Mutational analysis of a minibinder against a GPP34 family phosphoprotein

The target was a GPP34 family phosphoprotein, or possibly one domain of it.

Target sequence: MRYVTFDFDGSPLPLMLTAGALFDIYDRFGVHDSILRATGAMEDTPQGWMACCELAELLIQQAALWRKRQGYTDRKRTGWPLRSQDRAVVRTAVRQAIARGFYRAVPSGEDAGEVNLVLAAREDERAEDPERLRIGFLAVCAARLHLAPADALLLTPGEYLDMVTLLSGGEEGDYGGSADYN

Starting binder sequence: DDDEEDEDLIFFAFFMLFLSTMNGFTSKKKLEEAISILEELEKRVEDPEKKEQVKNNKSLAKSLLRRAR

The two are predicted to dock like this:
Amino acid sequence: MRYVTFDFDGSPLPLMLTAGALFDIYDRFGVHDSILRATGAMEDTPQGWMACCELAELLIQQAALWRKRQGYTDRKRTGWPLRSQDRAVVRTAVRQAIARGFYRAVPSGEDAGEVNLVLAAREDERAEDPERLRIGFLAVCAARLHLAPADALLLTPGEYLDMVTLLSGGEEGDYGGSADYN
Amino acid sequence: DDDEEDEDLIFFAFFMLFLSTMNGFTSKKKLEEAISILEELEKRVEDPEKKEQVKNNKSLAKSLLRRAR
Repeated sequence: MRYVTFDFDGSPLPLMLTAGALFDIYDRFGVHDSILRATGAMEDTPQGWMACCELAELLIQQAALWRKRQGYTDRKRTGWPLRSQDRAVVRTAVRQAIARGFYRAVPSGEDAGEVNLVLAAREDERAEDPERLRIGFLAVCAARLHLAPADALLLTPGEYLDMVTLLSGGEEGDYGGSADYN
Repeated sequence: DDDEEDEDLIFFAFFMLFLSTMNGFTSKKKLEEAISILEELEKRVEDPEKKEQVKNNKSLAKSLLRRAR
């Protein structure tokens, strides 16, 4: 399972770091520092707690979207808003959801061939534009993974990297079944 | 805590790696930065599962850097 679940007043709440969540965070805070440092979500200040709640709510929403896409019927959440008395649990859940979102299950070799076509790019200042990054991700997912935008945005970053790695492994050429030379 | 700082650096390196895989948005600079962070973390992260994730993503990043010419 590529998300985590924490108990909120006896009700399980899934939190999921999807690609969609990453692009929302990137758009708001940039990519100049780690997610938790850039948002300030772990700071012991009122602003830190507000940021932590915003991040948690985003991850909860994304997990709910994923579960709906999978055909689950979830009850409407009643525990609003997240309470400061739950701060330690919420901070832990957010940190664990991010760790799980980046989790990789597929080993990577140094000869990932398919990724070369995806990464054949030049330095470009416009590449840090959040909209262009999101569109670039959707283009890769459509072209290589055959995913519609809504499904692509529900991948975790670790799932995406695993899929890219597996597609690159298929080009290594040590299998005879599709040795397509030209 | 130091464990949390290492984890924050891991997340940052993995995010830069994720961004570097996108068509037309690959940054050699981001890959080099990610590799530098991951090499340092490989030396000091003790948790076997985290260390495996660091090694795995370092290998991917190096492969991508070789091809980002």

All structures were computer models, and all binding effects were predicted from them rather than measured.

The first design carried the binder mutations F15W/T26F, which were predicted to hurt binding. In the binder's first helix, F15 had packed against target L22, Y26, V31 and F102. The larger tryptophan kept all but F102. Binder loop residue T26 had rested on target L119, whereas phenylalanine only grazed target R122. Binder T21 also lost its hydrogen bond and packing with target Y160. The added bulk appeared to fit less well, although neither mutation could be blamed individually.

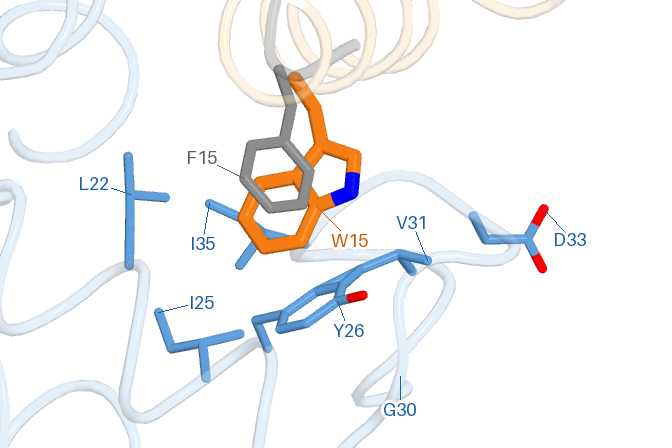
F15W is shown with target L22, Y26 and V31, with the old side chain in gray, the new one in orange and target residues in blue. Dashes in these pictures mark polar contacts in a single prediction; a bond that most other predictions lack is treated as absent in the text.

F18Y/K29H/L60K was flagged for a large predicted loss of affinity, and no reliable bound structure emerged. In the starting design, F18 of the first helix lay among target L22, F23, F137, P157 and Y160. L60 of the third helix packed on target L161, and K29 of the second only brushed target E123. Placing a hydroxyl in the largely nonpolar F18 site, or a charge against target L161, could each have been costly.

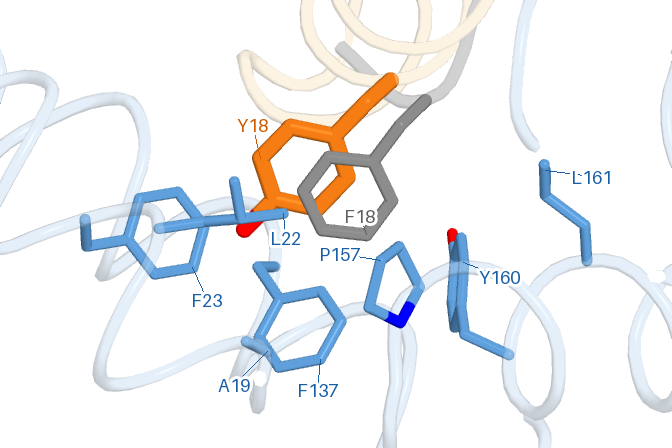
F18Y, overlaid on the earlier design's pose, is shown with target L22, F23, F137, P157 and Y160.

Carrying N56D alone, the binder was expected to attach far less firmly, and it could not be placed on the target with confidence. N56, in the third helix, had packed on target P107 and hydrogen bonded to the backbone of V106 and S108, with further bonding to S108 itself. Aspartate has nearly the same shape but cannot donate hydrogen bonds from its side chain, and it brings a negative charge toward backbone carbonyls. This target loop therefore seemed to need the neutral amide.

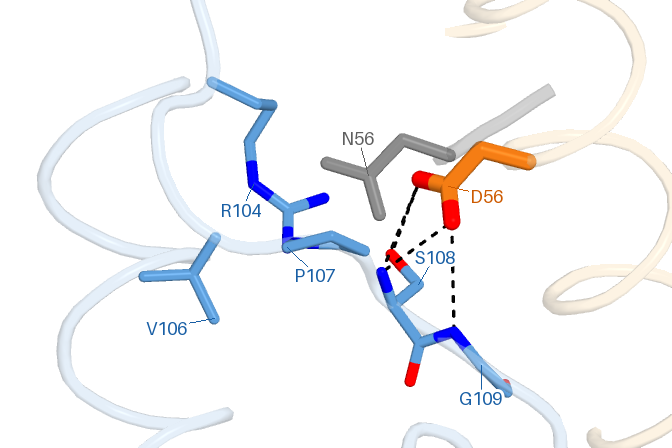
N56D is shown beside target V106, P107 and S108.

M22Y/S27N was predicted to bind far more loosely than the running best, still the starting design, and gave no dependable pose. Both positions lay in the loop after the binder's first helix, where M22 had packed on target F137 and S27 had hydrogen bonded to target E123. A rigid ring may not have fitted where the flexible methionine did, or asparagine may have disturbed the serine's hydrogen bond.

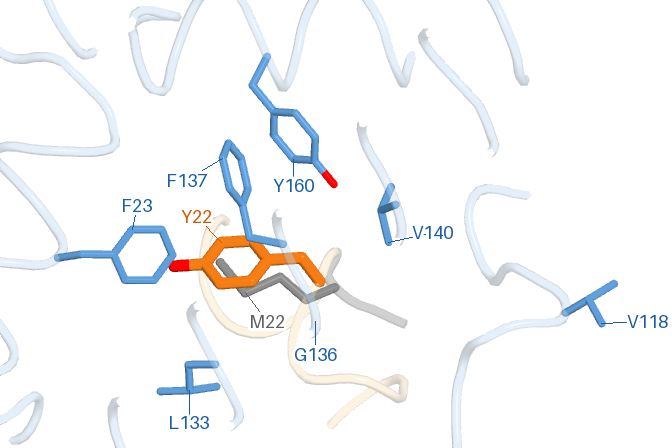
M22Y is shown with target F23, L133, F137 and Y160.

L17F/S27D made the modelled binder hold the target much less tightly, again without a credible bound structure. L17, in the first helix, had packed on target L161, where phenylalanine may have been too bulky. Aspartate at binder position 27 would have faced the like charge of target E123. This design and the previous one both replaced S27, which suggested a role for the serine, but each also altered a hydrophobic contact.

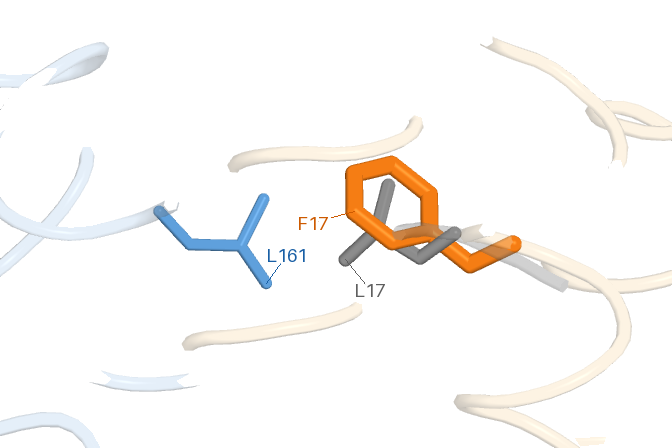
L17F, overlaid on the earlier design's pose, is shown with target L161.

For F12Y/E32K, predicted affinity went up, and this design became the running best. In the first helix, F12 had packed on target H32, D33 and S34, and tyrosine kept D33 and S34. In the second helix, E32 had no lasting target contact, whereas lysine packed on target L117 and hydrogen bonded to its backbone. Binder F15 lost target F102, and binder F25 lost target A127 and R132. The lysine's new hold on a target loop was a plausible source of the gain, although it was not tested apart from F12Y.

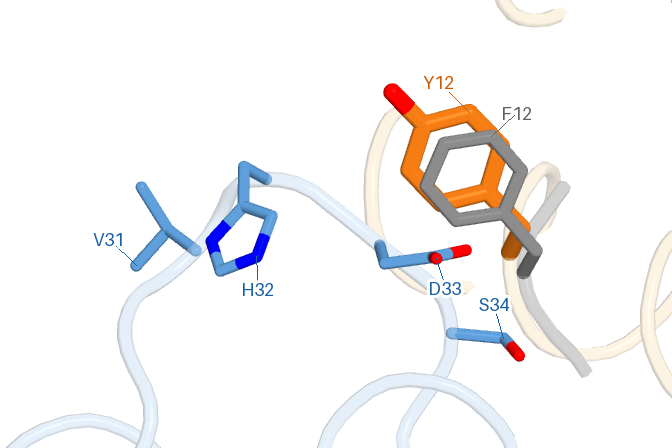
F12Y is shown with target H32, D33 and S34.

Binding was next evaluated for E4S/Q53N, which was predicted to weaken it severely and left the pose unresolved. E4, early in the first helix, had packed on target R95 and formed a salt bridge with it. Q53, in the third helix, had packed on target Y103 and R104 and hydrogen bonded to the R104 backbone. Serine removed the charge, and asparagine kept the amide on a shorter arm that may not have reached. Either could have explained the loss.

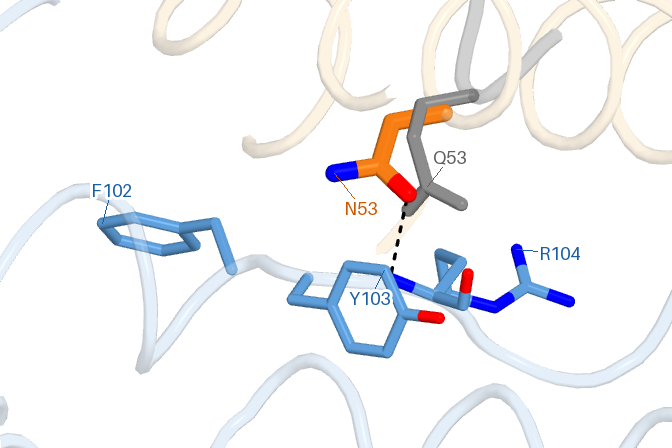
Q53N is shown with target F102, Y103 and R104.

F25N was flagged for a predicted affinity gain and was carried forward as the running best. By this stage F25, in the binder loop, made no stable target contact, and neither did asparagine. Elsewhere, binder K32 gained a hydrogen bond to the backbone of target N116, while binder D8 and S59 lost packing on target R37 and S108, respectively. The contacts did not clearly explain the gain. Replacing an unused hydrophobic ring with a small polar group may have let the loop settle more favorably.

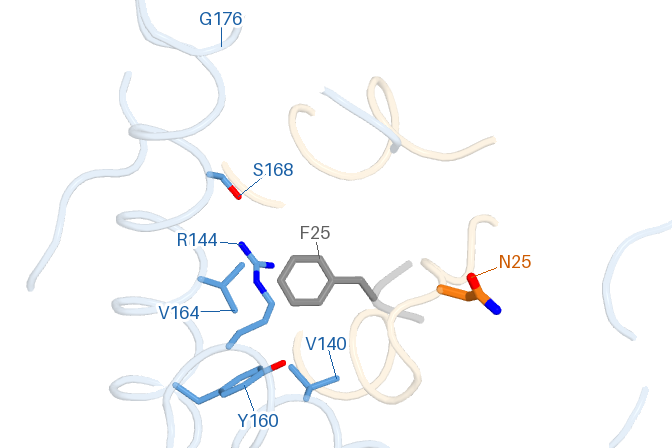
F25N is shown with target V140, R144, Y160 and V164.

With L19M/R67L, the binder was expected to attach less firmly. At the end of the first helix, L19 had packed on target Y26, and methionine instead met target F23 and L133. R67, in the third helix, had lightly touched target S168 and E172, whereas leucine held no contact. The pose shifted, and binder M22 gained target F23, but binder K32 lost its packing on target L117 and its hydrogen bonds to the N116 and V118 backbone. The new hydrophobic contacts apparently did not make up for releasing that loop.

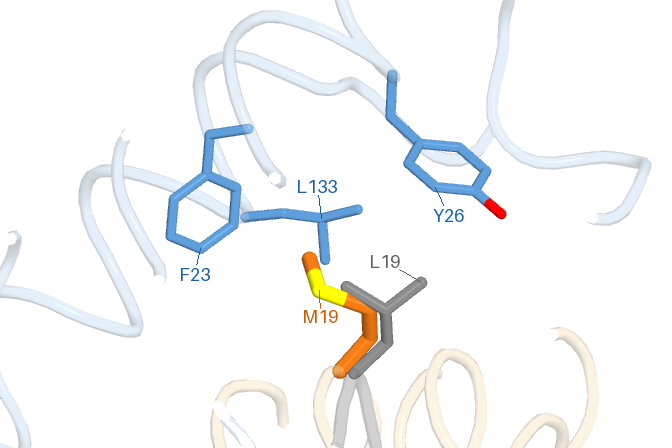
L19M is shown with target F23, Y26 and L133.

L19M/Q53I was predicted to be far looser than the running best, and no trustworthy pose was found. Binder L19 had lain against target Y26, and Q53 against target Y103 and R104. The branched, nonpolar isoleucine side chain could not hydrogen bond to the R104 backbone. Because L19M had allowed a bound pose in the previous design, Q53I was the likelier cause. That reading agreed with the outcome of E4S/Q53N, though neither design isolated position 53.

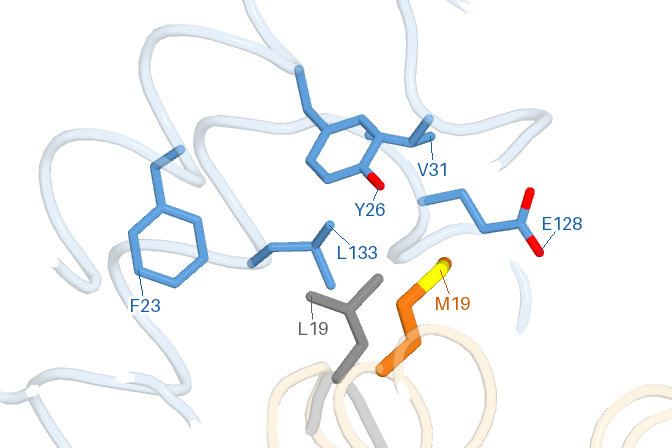
L19M is shown with target F23, Y26, V31 and L133.

F11A/T21S/S59K made the binder stick much less tightly in the prediction. F11, in the first helix, had packed on target L36, I98, A99 and F102, and alanine reached only F102. T21 had packed on and hydrogen bonded to target Y160, while serine touched target N116 instead. In the third helix, S59 had hydrogen bonded to the backbone of target G109, and lysine only packed against that residue. The pose moved, binder E7 and D8 lost their salt bridges to target R95, and binder L17 left target L161. With so much changed, the individual contributions were unclear.

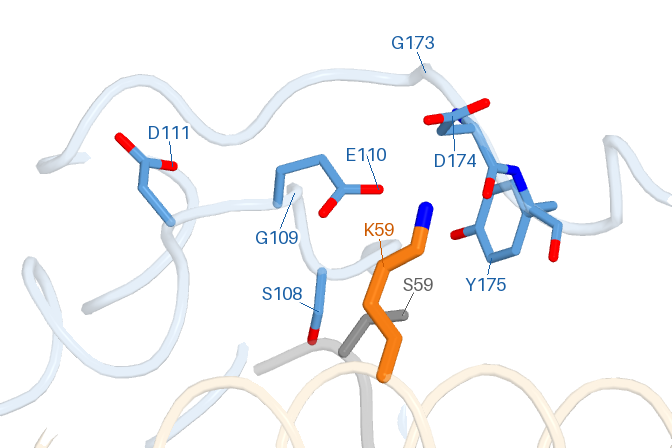
S59K is shown with target S108, G109, E110 and D111.

For F11A alone, predicted affinity was also sharply down. Alanine again kept only target F102, giving up L36, I98 and A99, and the pose shifted. Binder E7 lost its packing on target R95, D8 lost its salt bridge to it, and L17 lost target L161. New hydrogen bonds from binder D8 to target S34 and from binder R66 to the target E110 backbone did not compensate. F11A was thus sufficient for a large predicted loss, probably because the ring both filled a hydrophobic site and positioned the helix.

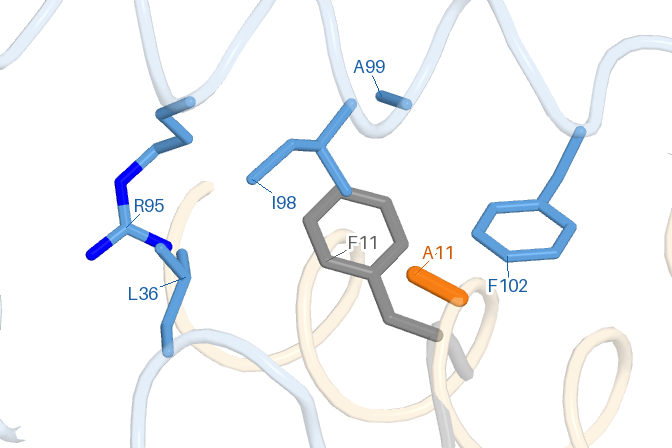
F11A is shown with target L36, I98, A99 and F102.

Binding was then evaluated for L9E/S59K/R66K, which was predicted to help and became the running best. In the third helix, K59 traded the serine's hydrogen bond to target G109 for packing on the acidic E110 and D111. K66 kept the arginine's contact with target V115 and added packing and a backbone hydrogen bond with target A112. In the first helix, L9 had scarcely touched target R37, and glutamate sat near the like charge of target D33. The lysines' fit to an acidic loop may have outweighed that repulsion, but no mutation was isolated.

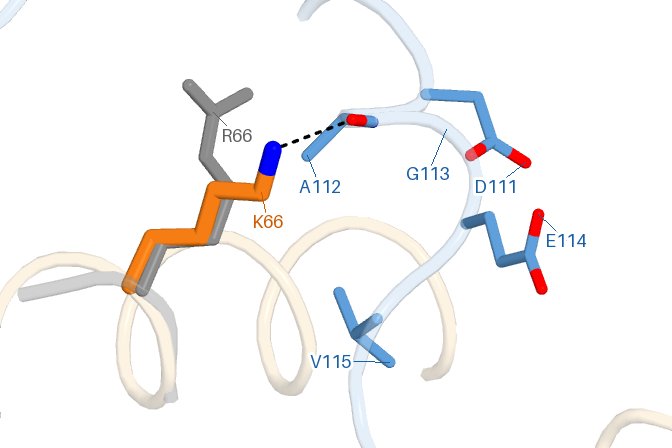
R66K is shown with target D111, A112 and V115.

M22I/K30T/R67Q was flagged for a predicted loss of affinity. Binder M22 had packed on target L133, F137 and Y160 and shared a main-chain hydrogen bond with F137. Isoleucine gained F23 but lost L133 and that bond. Binder K30, in the second helix, had formed a salt bridge with target E128, and binder R67 had by now a salt bridge with target E172 and a hydrogen bond to S168. Neither neutral replacement held a contact, and the pose shifted. Removing positive charges from these acidic partners plausibly contributed, as may the branched side chain at position 22.

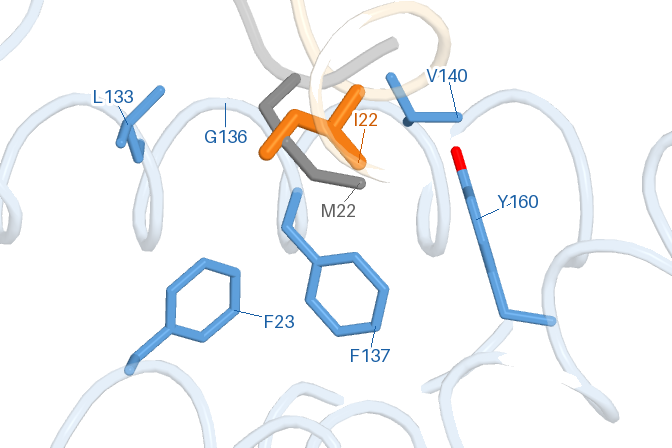
M22I is shown with target F23, L133, F137 and Y160.

Carrying T26V, the binder was expected to attach far less firmly. Neither threonine nor valine kept a steady target contact at this loop position, yet the pose changed. Binder K29 lost target L119 and binder K32 lost its hydrogen bond to target N116, while the third helix gained contacts with target S108, D111 and E114. Direct contacts did not explain the size of the effect. Since valine differs from threonine only by a methyl in place of a hydroxyl, the hydroxyl may have helped shape the binder loop.

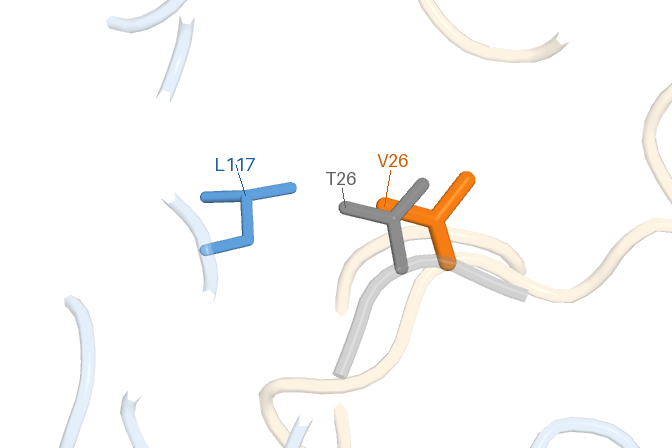
T26V is shown with target L117.

L19A was predicted to be about indistinguishable from the running best and was not carried forward. In that design, binder L19 only skimmed target F23 and L133, and alanine still grazed L133. Binder K28, K29 and K32 gained contacts with target E123, while binder T21 lost packing on target Y160 and K32 lost its hydrogen bond to target N116. These changes seemed to balance, and the leucine appeared to contribute little.

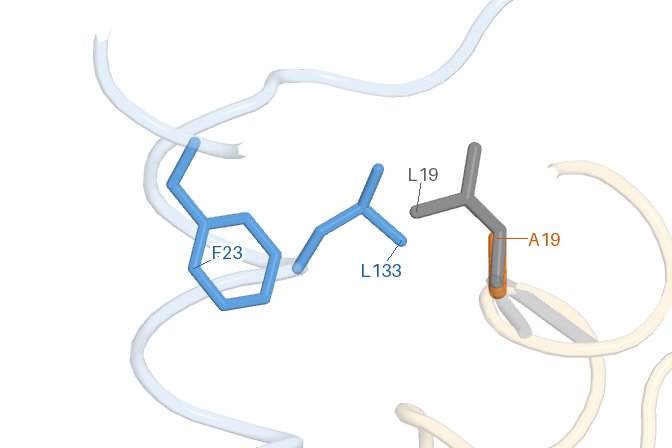
L19A is shown with target F23 and L133.

The best design overall combined L9E/F12Y/F25N/E32K/S59K/R66K. It was predicted to bind far better than the starting design, and its interface was modelled with confidence.

Final binder sequence: DDDEEDEDEIFYAFFMLFLSTMNGNTSKKKLKEAISILEELEKRVEDPEKKEQVKNNKKLAKSLLKRAR

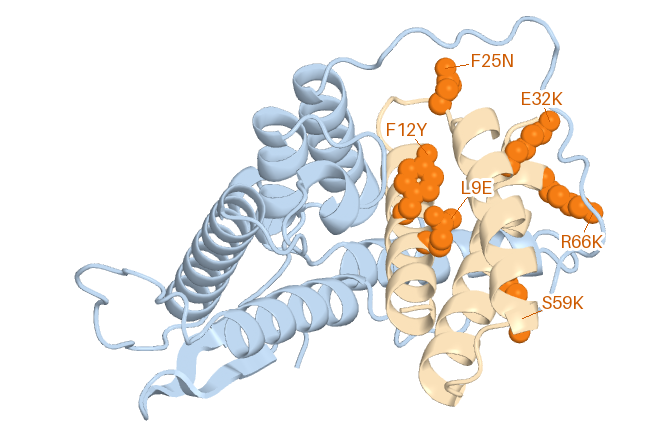
The final complex is shown with the target in pale blue, the binder in pale orange and the side chains that differ from the start as orange spheres.

Taken together, the predictions favored a hydrophobic face on the binder's first helix and the following loop. The clearest requirement was a large nonpolar side chain at position 11, against target L36, I98, A99 and F102. Binder F15, L17, F18 and M22 covered target L22, F23, Y26, F137, Y160 and L161, with T21 hydrogen bonding to Y160. Designs that enlarged or reshaped these residues fared worse, although always alongside other mutations. Position 19 tolerated alanine.

Around that face, the predictions favored neutral amides at binder N56 and, less certainly, Q53, both bonding to the backbone of the target loop from R104 to S108. They also favored acidic residues at binder positions 4, 7 and 8 near target R95, basic residues at 30 and 67 near target E128 and E172, and lysines at 32, 59 and 66 along the target loop from E110 to L119, though these charges were never tested singly. In the binder loop, asparagine was preferred to phenylalanine at 25, and threonine to valine at 26. The changes most clearly to avoid were shrinking F11, making position 56 acidic and removing the hydroxyl of T26.